Engineer: What surface does this 85-residue minibinder cover on its target, a DUF4136 domain-containing protein from Alphaproteobacteria?

The target sequence is MGIRLLLASAAVFAFAAPAWAQSTPVSFSPEFQNSLEETYGVREGEVLRTAVSDAISRELTRRGVSADSASIEVTIVNAEPNRPTMQQMFDRPSLDMRSISVGGAELRATVHGANGATTEVTHRRFNHSLEDILGAATTWSEARHAIRQFAVKVADAYIATPR

The starting binder is SELKELFEKFENDGSISKEDFLWYLGMEIDYYVEDDEEHEKADKALEKLYNKDVKDYTEEDFEDIEKYFSPEAIEQFKEFVEKNK

Co-folded model of the target and the binder:
């Protein structure tokens, strides 16, 4: 069977959204930046950055507020994929794509308010057991779960920070 | 594309399995499905396919995932499934 995948160039689902000029700044710890460059692939950084920014935006929108990009600063301290990334598959050609691992993320945010007020948010969630990850079907499923939980904390902190 | 190059490499090293194809679909979901609720639905639909033999796939299984992918991608997946039944 000769499956020729032409899918990457044609598979697009987009939604109408505001221009991304107001995205929350997301940076990586030096250690995670190195993991992206050496192991996971730098493209994966953009996937995670977008996931964080979109999750925070959605939680703020659910609360009826918005924030300028300078009010919230995020660092992804670490993240682990629960399934291999594209670069991992290229680097290990005999790797079984069915390989699974504990996934998750560790994140920090600083929320800025009036008169120099700040609120610090931290969140760390890595999957607790292999049974829990059997339903993690995409590369970053468990990291996205951690990001969703983190975004709730960040939005709550934003509301609570004096303005 | 990078995925095309990867699968050509796998064909040279062996055969492409169901799990290889599902992994590709998972990468597409991670890259392109930004809405959180839709991502969870897509993840769950893909999990169902992981846990089900190719010979037991139904038209409903394809319908559950096809909105997340181009028509070309779904056709290629259906051809793969047919050849491996």
């Amino acid at each position: 069977m000769g499956i020729r995948l032409l899918l990457a160039s044609a598979a697009v689902f987009a939604f109408a959204a505001p221009a991304w000029a107001q995205s929350t700044p997301v940076s990586f710890s030096p250690e995670f930046q190195n993991s992206l460059e050496e192991t996971y692939g730098v493209r994966e950084g953009e996937v995670l950055r977008t996931a964080v920014s979109d999750a925070i935006s959605r939680e703020l929108t659910r609360r009826g507020v918005s924030a300028d990009s300078a009010s919230i600063e995020v660092t992804i301290v670490n993240a682990e994929p629960n399934r291999p990334t594209m670069q991992q598959m290229f680097d290990r050609p005999s790797l079984d794509m069915r390989s699974i691992s504990v996934g998750g993320a560790e994140l920090r945010a600083t929320v800025h308010g009036a008169n120099g007020a700040t609120t610090e948010v931290t969140h760390r969630r890595f999957n607790h057991s292999l049974e829990d990850i059997l339903g993690a079907a995409t590369t970053w499923s468990e990291a996205r779960h951690a990001i969703r939980q983190f975004a709730v904390k960040v939005a709550d902190a934003y509301i609570a920070t004096p303005r | 594309s990078e995925l095309k190059e990867l699968f050509e490499k796998f064909e040279n090293d062996g055969s492409i399995s169901k799990e290889d194809f599902l992994w590709y679909l998972g990468m597409e979901i991670d890259y392109y499905v930004e809405d959180d609720e839709e991502h969870e639905k897509a993840d769950k639909a893909l999990e169902k396919l992981y846990n089900k033999d190719v010979k037991d796939y139904t038209e409903e299984d394809f319908e559950d995932i096809e909105k997340y992918f181009s028509p070309e991608a779904i056709e290629q997946f259906k051809e793969f499934v047919e050849k491996n039944k």

Analyst: It covers the target's loop around A137 and T138, a hydrophobic patch of M86, M89, F90 and M97, and helices bearing R43, R58, R144 and R148. Every structure and binding outcome here is computed, and none is measured. Each variant is compared with the baseline, the best design so far.

Engineer: Binder E47, in helix 3, lies against target G135. What's the verdict on E47Y?

Analyst: Favourable: predicted binding improves, and this becomes the baseline. Y47 rests on target A136 and A137. Its broad ring probably covers these small, nonpolar residues better than a charged glutamate can.

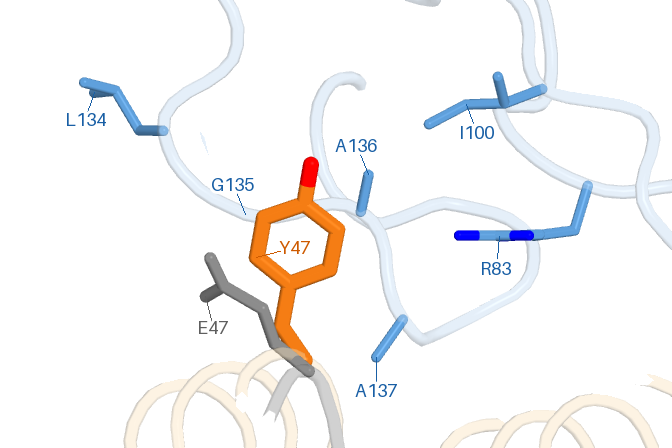
E47Y near target G135, A136 and A137, with the old side chain gray, the new one orange and target residues blue. Dashes in these pictures mark polar contacts in a single prediction; the text goes by what most predictions agree on, which may be fewer bonds.

Engineer: Binder L46, also in helix 3, contacts target A137. Does the L46A variant retain less affinity than the baseline?

Analyst: Yes, far less is predicted, so L46 stays. The binder has no reliable placement on the target. Alanine may be too short to fill the space against A137.

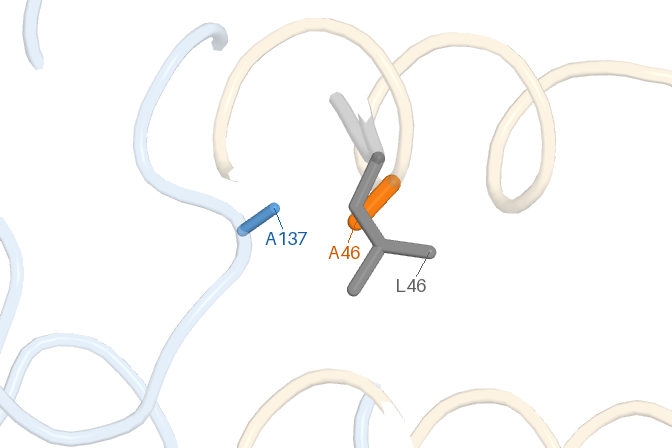
L46A with target A137.

Engineer: With L46V at that same A137 contact, is binding tighter or looser?

Analyst: Neither; it is modelled to bind about as well, and the baseline stands. Valine still reaches target A137, although binder D36 and E40 lose some contact with target R148. A smaller branched hydrophobe apparently suffices.

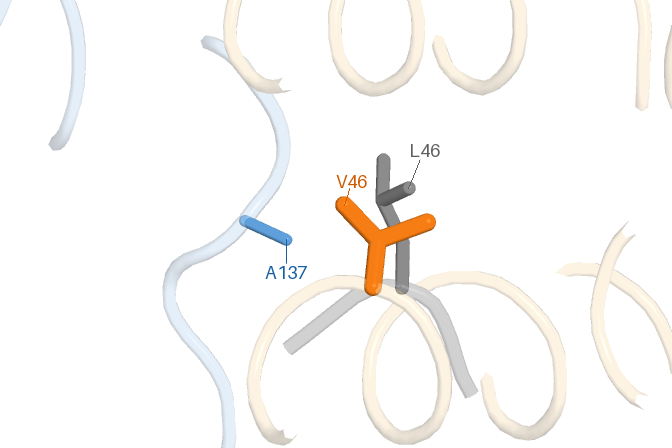
L46V with target A137.

Engineer: Binder L6, in helix 1, sits against target M89 and F90. What consequence does L6M have?

Analyst: Essentially none for predicted binding, so L6 stays. Methionine touches the same residues, suggesting that this greasy patch accepts either nonpolar chain.

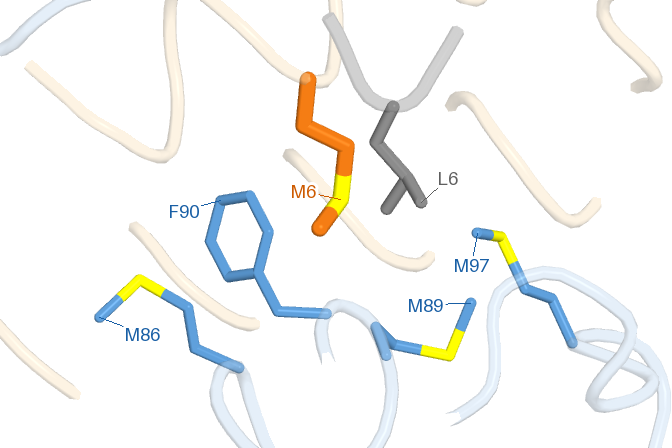
L6M among target M86, M89, F90 and M97.

Engineer: In helix 3, binder D36 forms salt bridges with target R58 and R148, while binder Y50 contacts target R83 and A137. Say whether D36R with Y50D raises binding.

Analyst: It doesn't; predicted binding falls sharply, and neither change is kept. No dependable pose emerges. Arginine facing arginines could repel, and aspartate lacks tyrosine's broad surface, but their effects can't be separated.

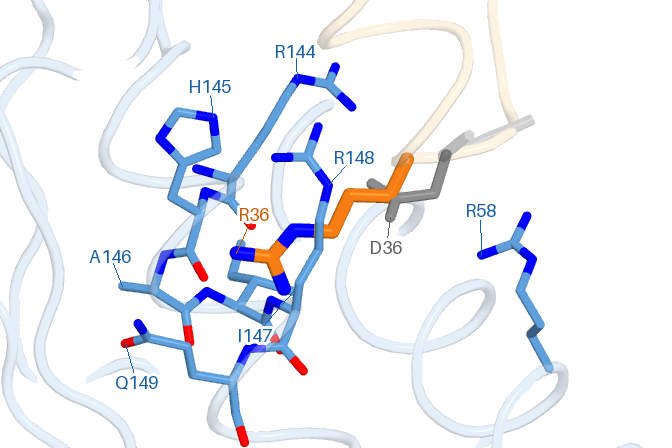
D36R near target R58, R144 and R148, with the variant overlaid on the earlier design's pose.

Engineer: Binder L22, in helix 2, has no consistent target contact, whereas L46 meets target A137. Would you expect L22F with L46Q to destabilise the complex?

Analyst: Yes, severely in the prediction, so the baseline stands. How the binder docks becomes uncertain. Glutamine brings a polar amide to a nonpolar contact, and the bulkier phenylalanine might disturb the binder's fold. Either could be responsible.

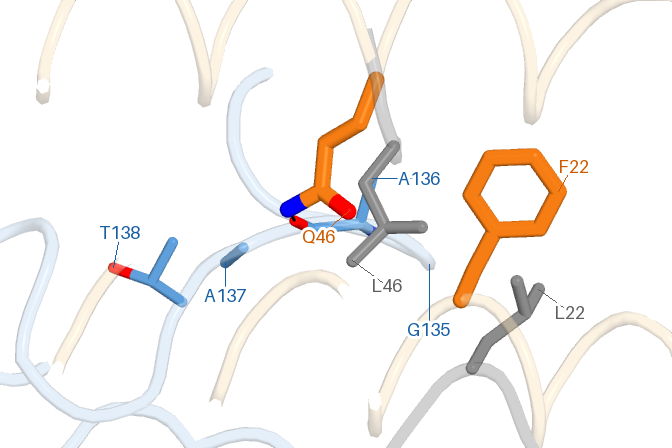
L46Q and L22F, with target G135 through T138.

Engineer: Binder D20, in helix 2, touches target M97, and binder D36 pairs with target R58 and R148. What's the verdict on D20R with D36E?

Analyst: Favourable: computed binding improves, and both join Y47 in the baseline. R20 keeps the M97 contact and hydrogen-bonds to the backbone of target P93. E36 bridges to target R144 and R148, rests against A51 and D54, and hydrogen-bonds to D54 through backbone. Longer reach plausibly helps at both positions, though neither earns the credit alone.

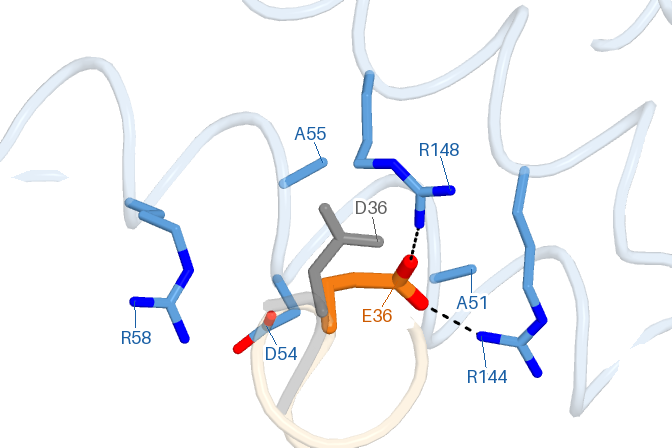
D36E among target A51, D54, R58, R144 and R148.

Engineer: In helix 3, binder E37 has a salt bridge to target R58. Binder D43 hydrogen-bonds to the target backbone from A136 to T138, and to T138 and S141 themselves. Does the variant with E37Q and D43E retain less affinity?

Analyst: No, about the same is predicted, and neither is adopted. Q37 touches R58 without the salt bridge. E43 keeps the bonds to T138 and S141 but loses those to backbone, and binder D30 also loses backbone bonds. The contacts don't explain why these losses cost so little.

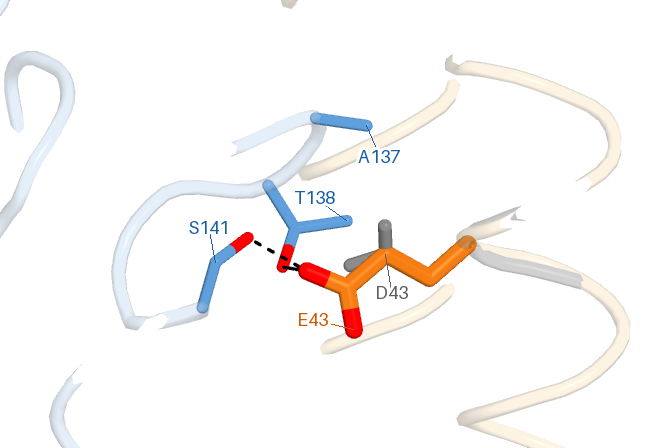
D43E near target A137, T138 and S141, with the old binder overlaid on the new pose.

Engineer: Binder Y47 covers target G135, A136 and A137. Does the reversion Y47E bind more tightly or more loosely?

Analyst: More loosely in the prediction, so tyrosine stays. Glutamate touches only G135, and binder D43 loses its bond to the A136 backbone. The ring may therefore help seat its neighbour as well as cover the loop.

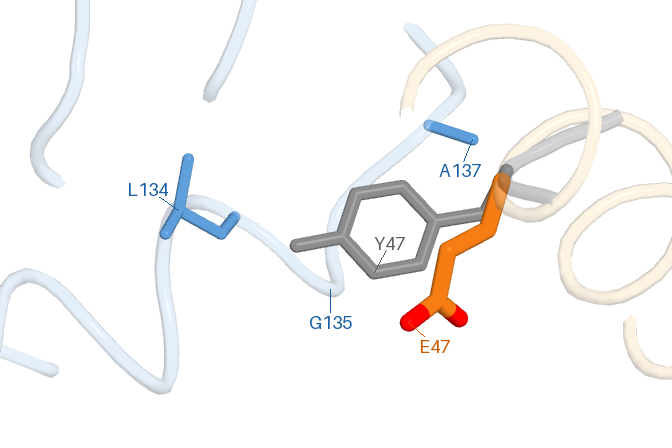
Y47E near target L134, G135 and A137, with the old binder overlaid on the new pose.

Engineer: Binder D43 bonds to that loop, and binder Y50 lies on target R83 and A137. What consequence does D43E with Y50L have?

Analyst: Predicted binding becomes much weaker, and both are dropped. E43 still bonds to the loop backbone and target S141, but L50 only grazes R83 and no longer meets A137. Since D43E is tolerated alongside E37Q, losing the ring is the likelier cause, though it isn't isolated.

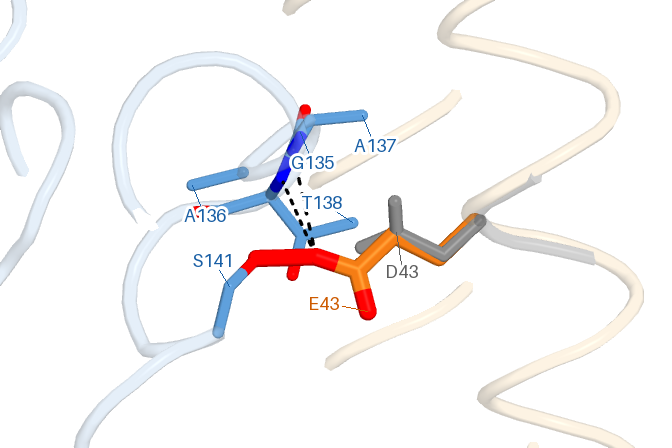
D43E near target A137, T138 and S141, with the old binder superimposed on the new pose.

Engineer: Back at binder L46, against target A137, say whether L46S raises binding.

Analyst: It doesn't; modelled binding drops steeply, so leucine remains. Serine hardly reaches A137, and binder D43 loses backbone bonds to target A136 and T138. New contacts from binder Y47 to target L134 and binder Y50 to target M97 don't compensate. As with alanine, too little nonpolar bulk is the likely problem.

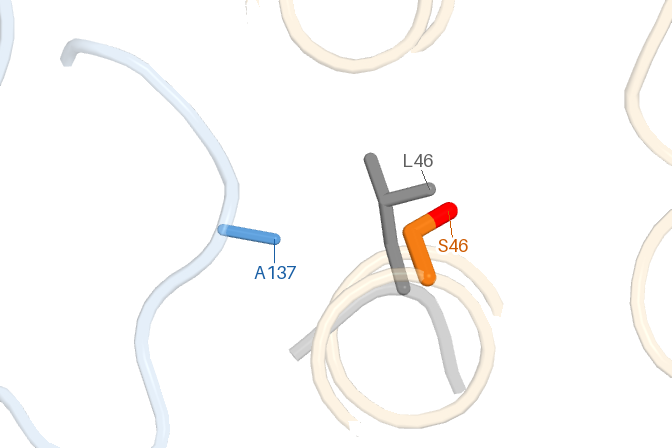
L46S with target A137.

Engineer: Take binder D43 again, with its loop hydrogen bonds, and Y50, with its contacts to target R83 and A137. Would you expect D43G with Y50E to destabilise the complex?

Analyst: Yes, it is predicted to be less stable, and the baseline stands. G43 makes only a backbone bond to A137, E50 forms a salt bridge with R83, and binder L46 loses touch with A137. The new charge pair seemingly can't replace the ring and the aspartate's bonds together.

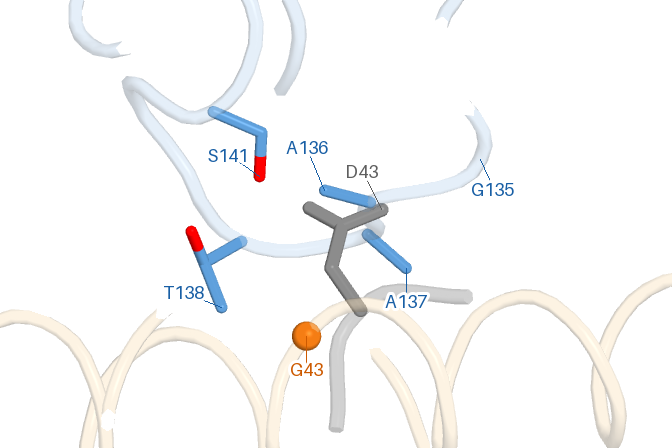
D43G beside target A136, A137, T138 and S141.

Engineer: Binder L3, in helix 1, touches target M86, and binder L46 touches target A137. What's the verdict on L3D with L46I?

Analyst: Unfavourable, with weaker predicted binding, so neither is kept. D3 trades M86 for a salt bridge to target R43. I46 keeps the A137 contact, though binder D43 loses its bond to target A136. Valine's tolerance at binder position 46 points toward L3D as the cause, but isoleucine's shape could also matter.

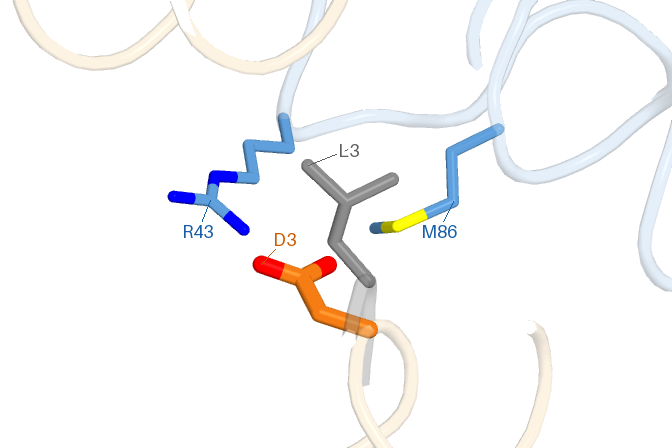
L3D with target R43 and M86.

Engineer: Binder F10, in helix 1, meets target M89, and binder E19, in helix 2, meets target M97. Does the variant with F10K and E19L retain less affinity?

Analyst: Yes, much less is expected, and the baseline stays. L19 still touches M97, but K10 finds no lasting partner. The binder shifts, with its E2 and L3 leaving target M86 and its L6 leaving M89. Lysine probably suits this hydrophobic patch poorly, although E19L may contribute.

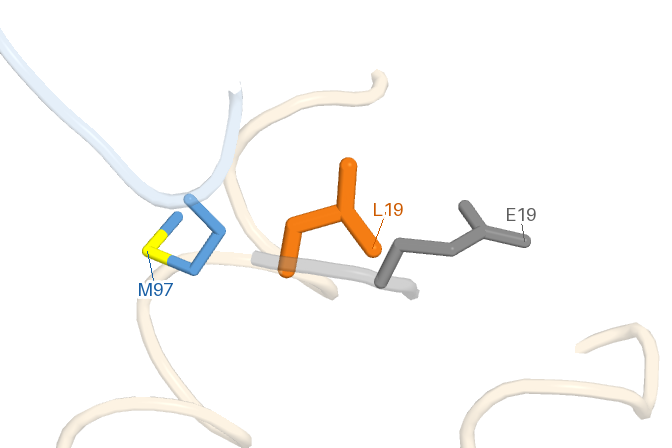
E19L beside target M97, with the old binder overlaid on the new pose.

Engineer: Binder Y31, in helix 2, contacts target R43, E44, V47 and M86, hydrogen-bonding to E44. Binder H39, in helix 3, touches target T138 and hydrogen-bonds to R144. With Y31I and H39D, is binding tighter or looser?

Analyst: Far looser in the prediction, so both are rejected. The binder has no trustworthy position on the target. Isoleucine lacks tyrosine's reach and hydroxyl, and aspartate may not replace histidine's ring despite the nearby arginine. Their shares of the loss are unknown.

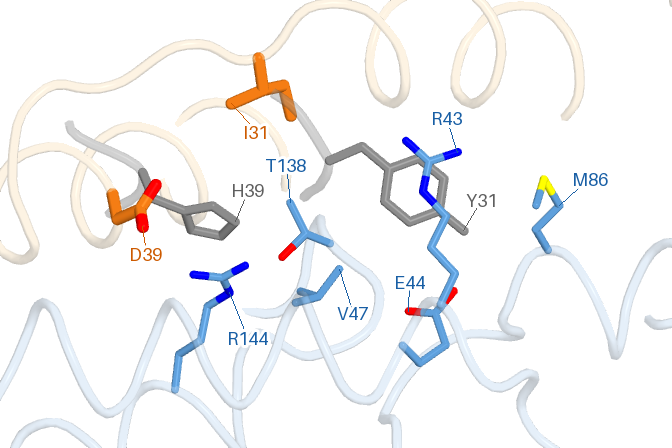
Y31I and H39D near target R43, E44, V47, M86, T138 and R144, with the variant overlaid on the earlier design's pose.

Engineer: Which design comes out best?

Analyst: The one carrying D20R, D36E and E47Y. It is predicted to bind far better than the start, with a confidently modelled interface.

Its sequence is SELKELFEKFENDGSISKERFLWYLGMEIDYYVEDEEEHEKADKALYKLYNKDVKDYTEEDFEDIEKYFSPEAIEQFKEFVEKNK

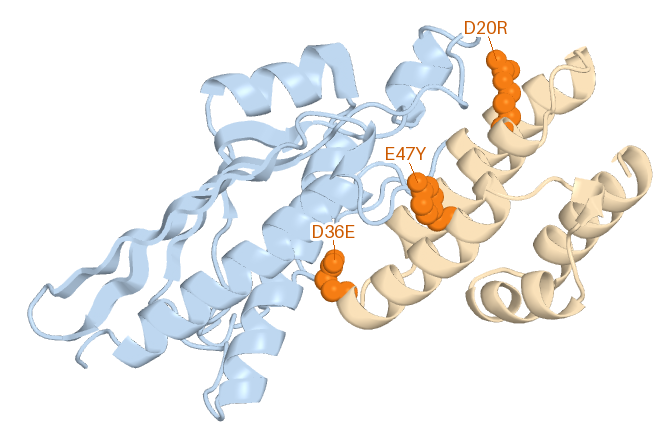
The final complex, with the target pale blue, the binder pale orange and side chains that differ from the start as orange spheres.

Engineer: What does this target want from a binder?

Analyst: The clearest predicted preferences are at the target's loop around A137: tyrosine over glutamate at binder position 47, and leucine or valine at 46, avoiding alanine and serine. Binder D30 and D43 supply hydrogen bonds to that loop.

Evidence from paired changes is less specific. It favors R20 with E36, reaching the target's P93 backbone and its R144 and R148, and keeping the binder's Y31, H39 and Y50 rings. Binder L3, L6, F10 and W23 cover the methionine-rich patch, with methionine also accepted at 6. The predictions argue against putting charges in place of these nonpolar contacts, even where a new salt bridge forms.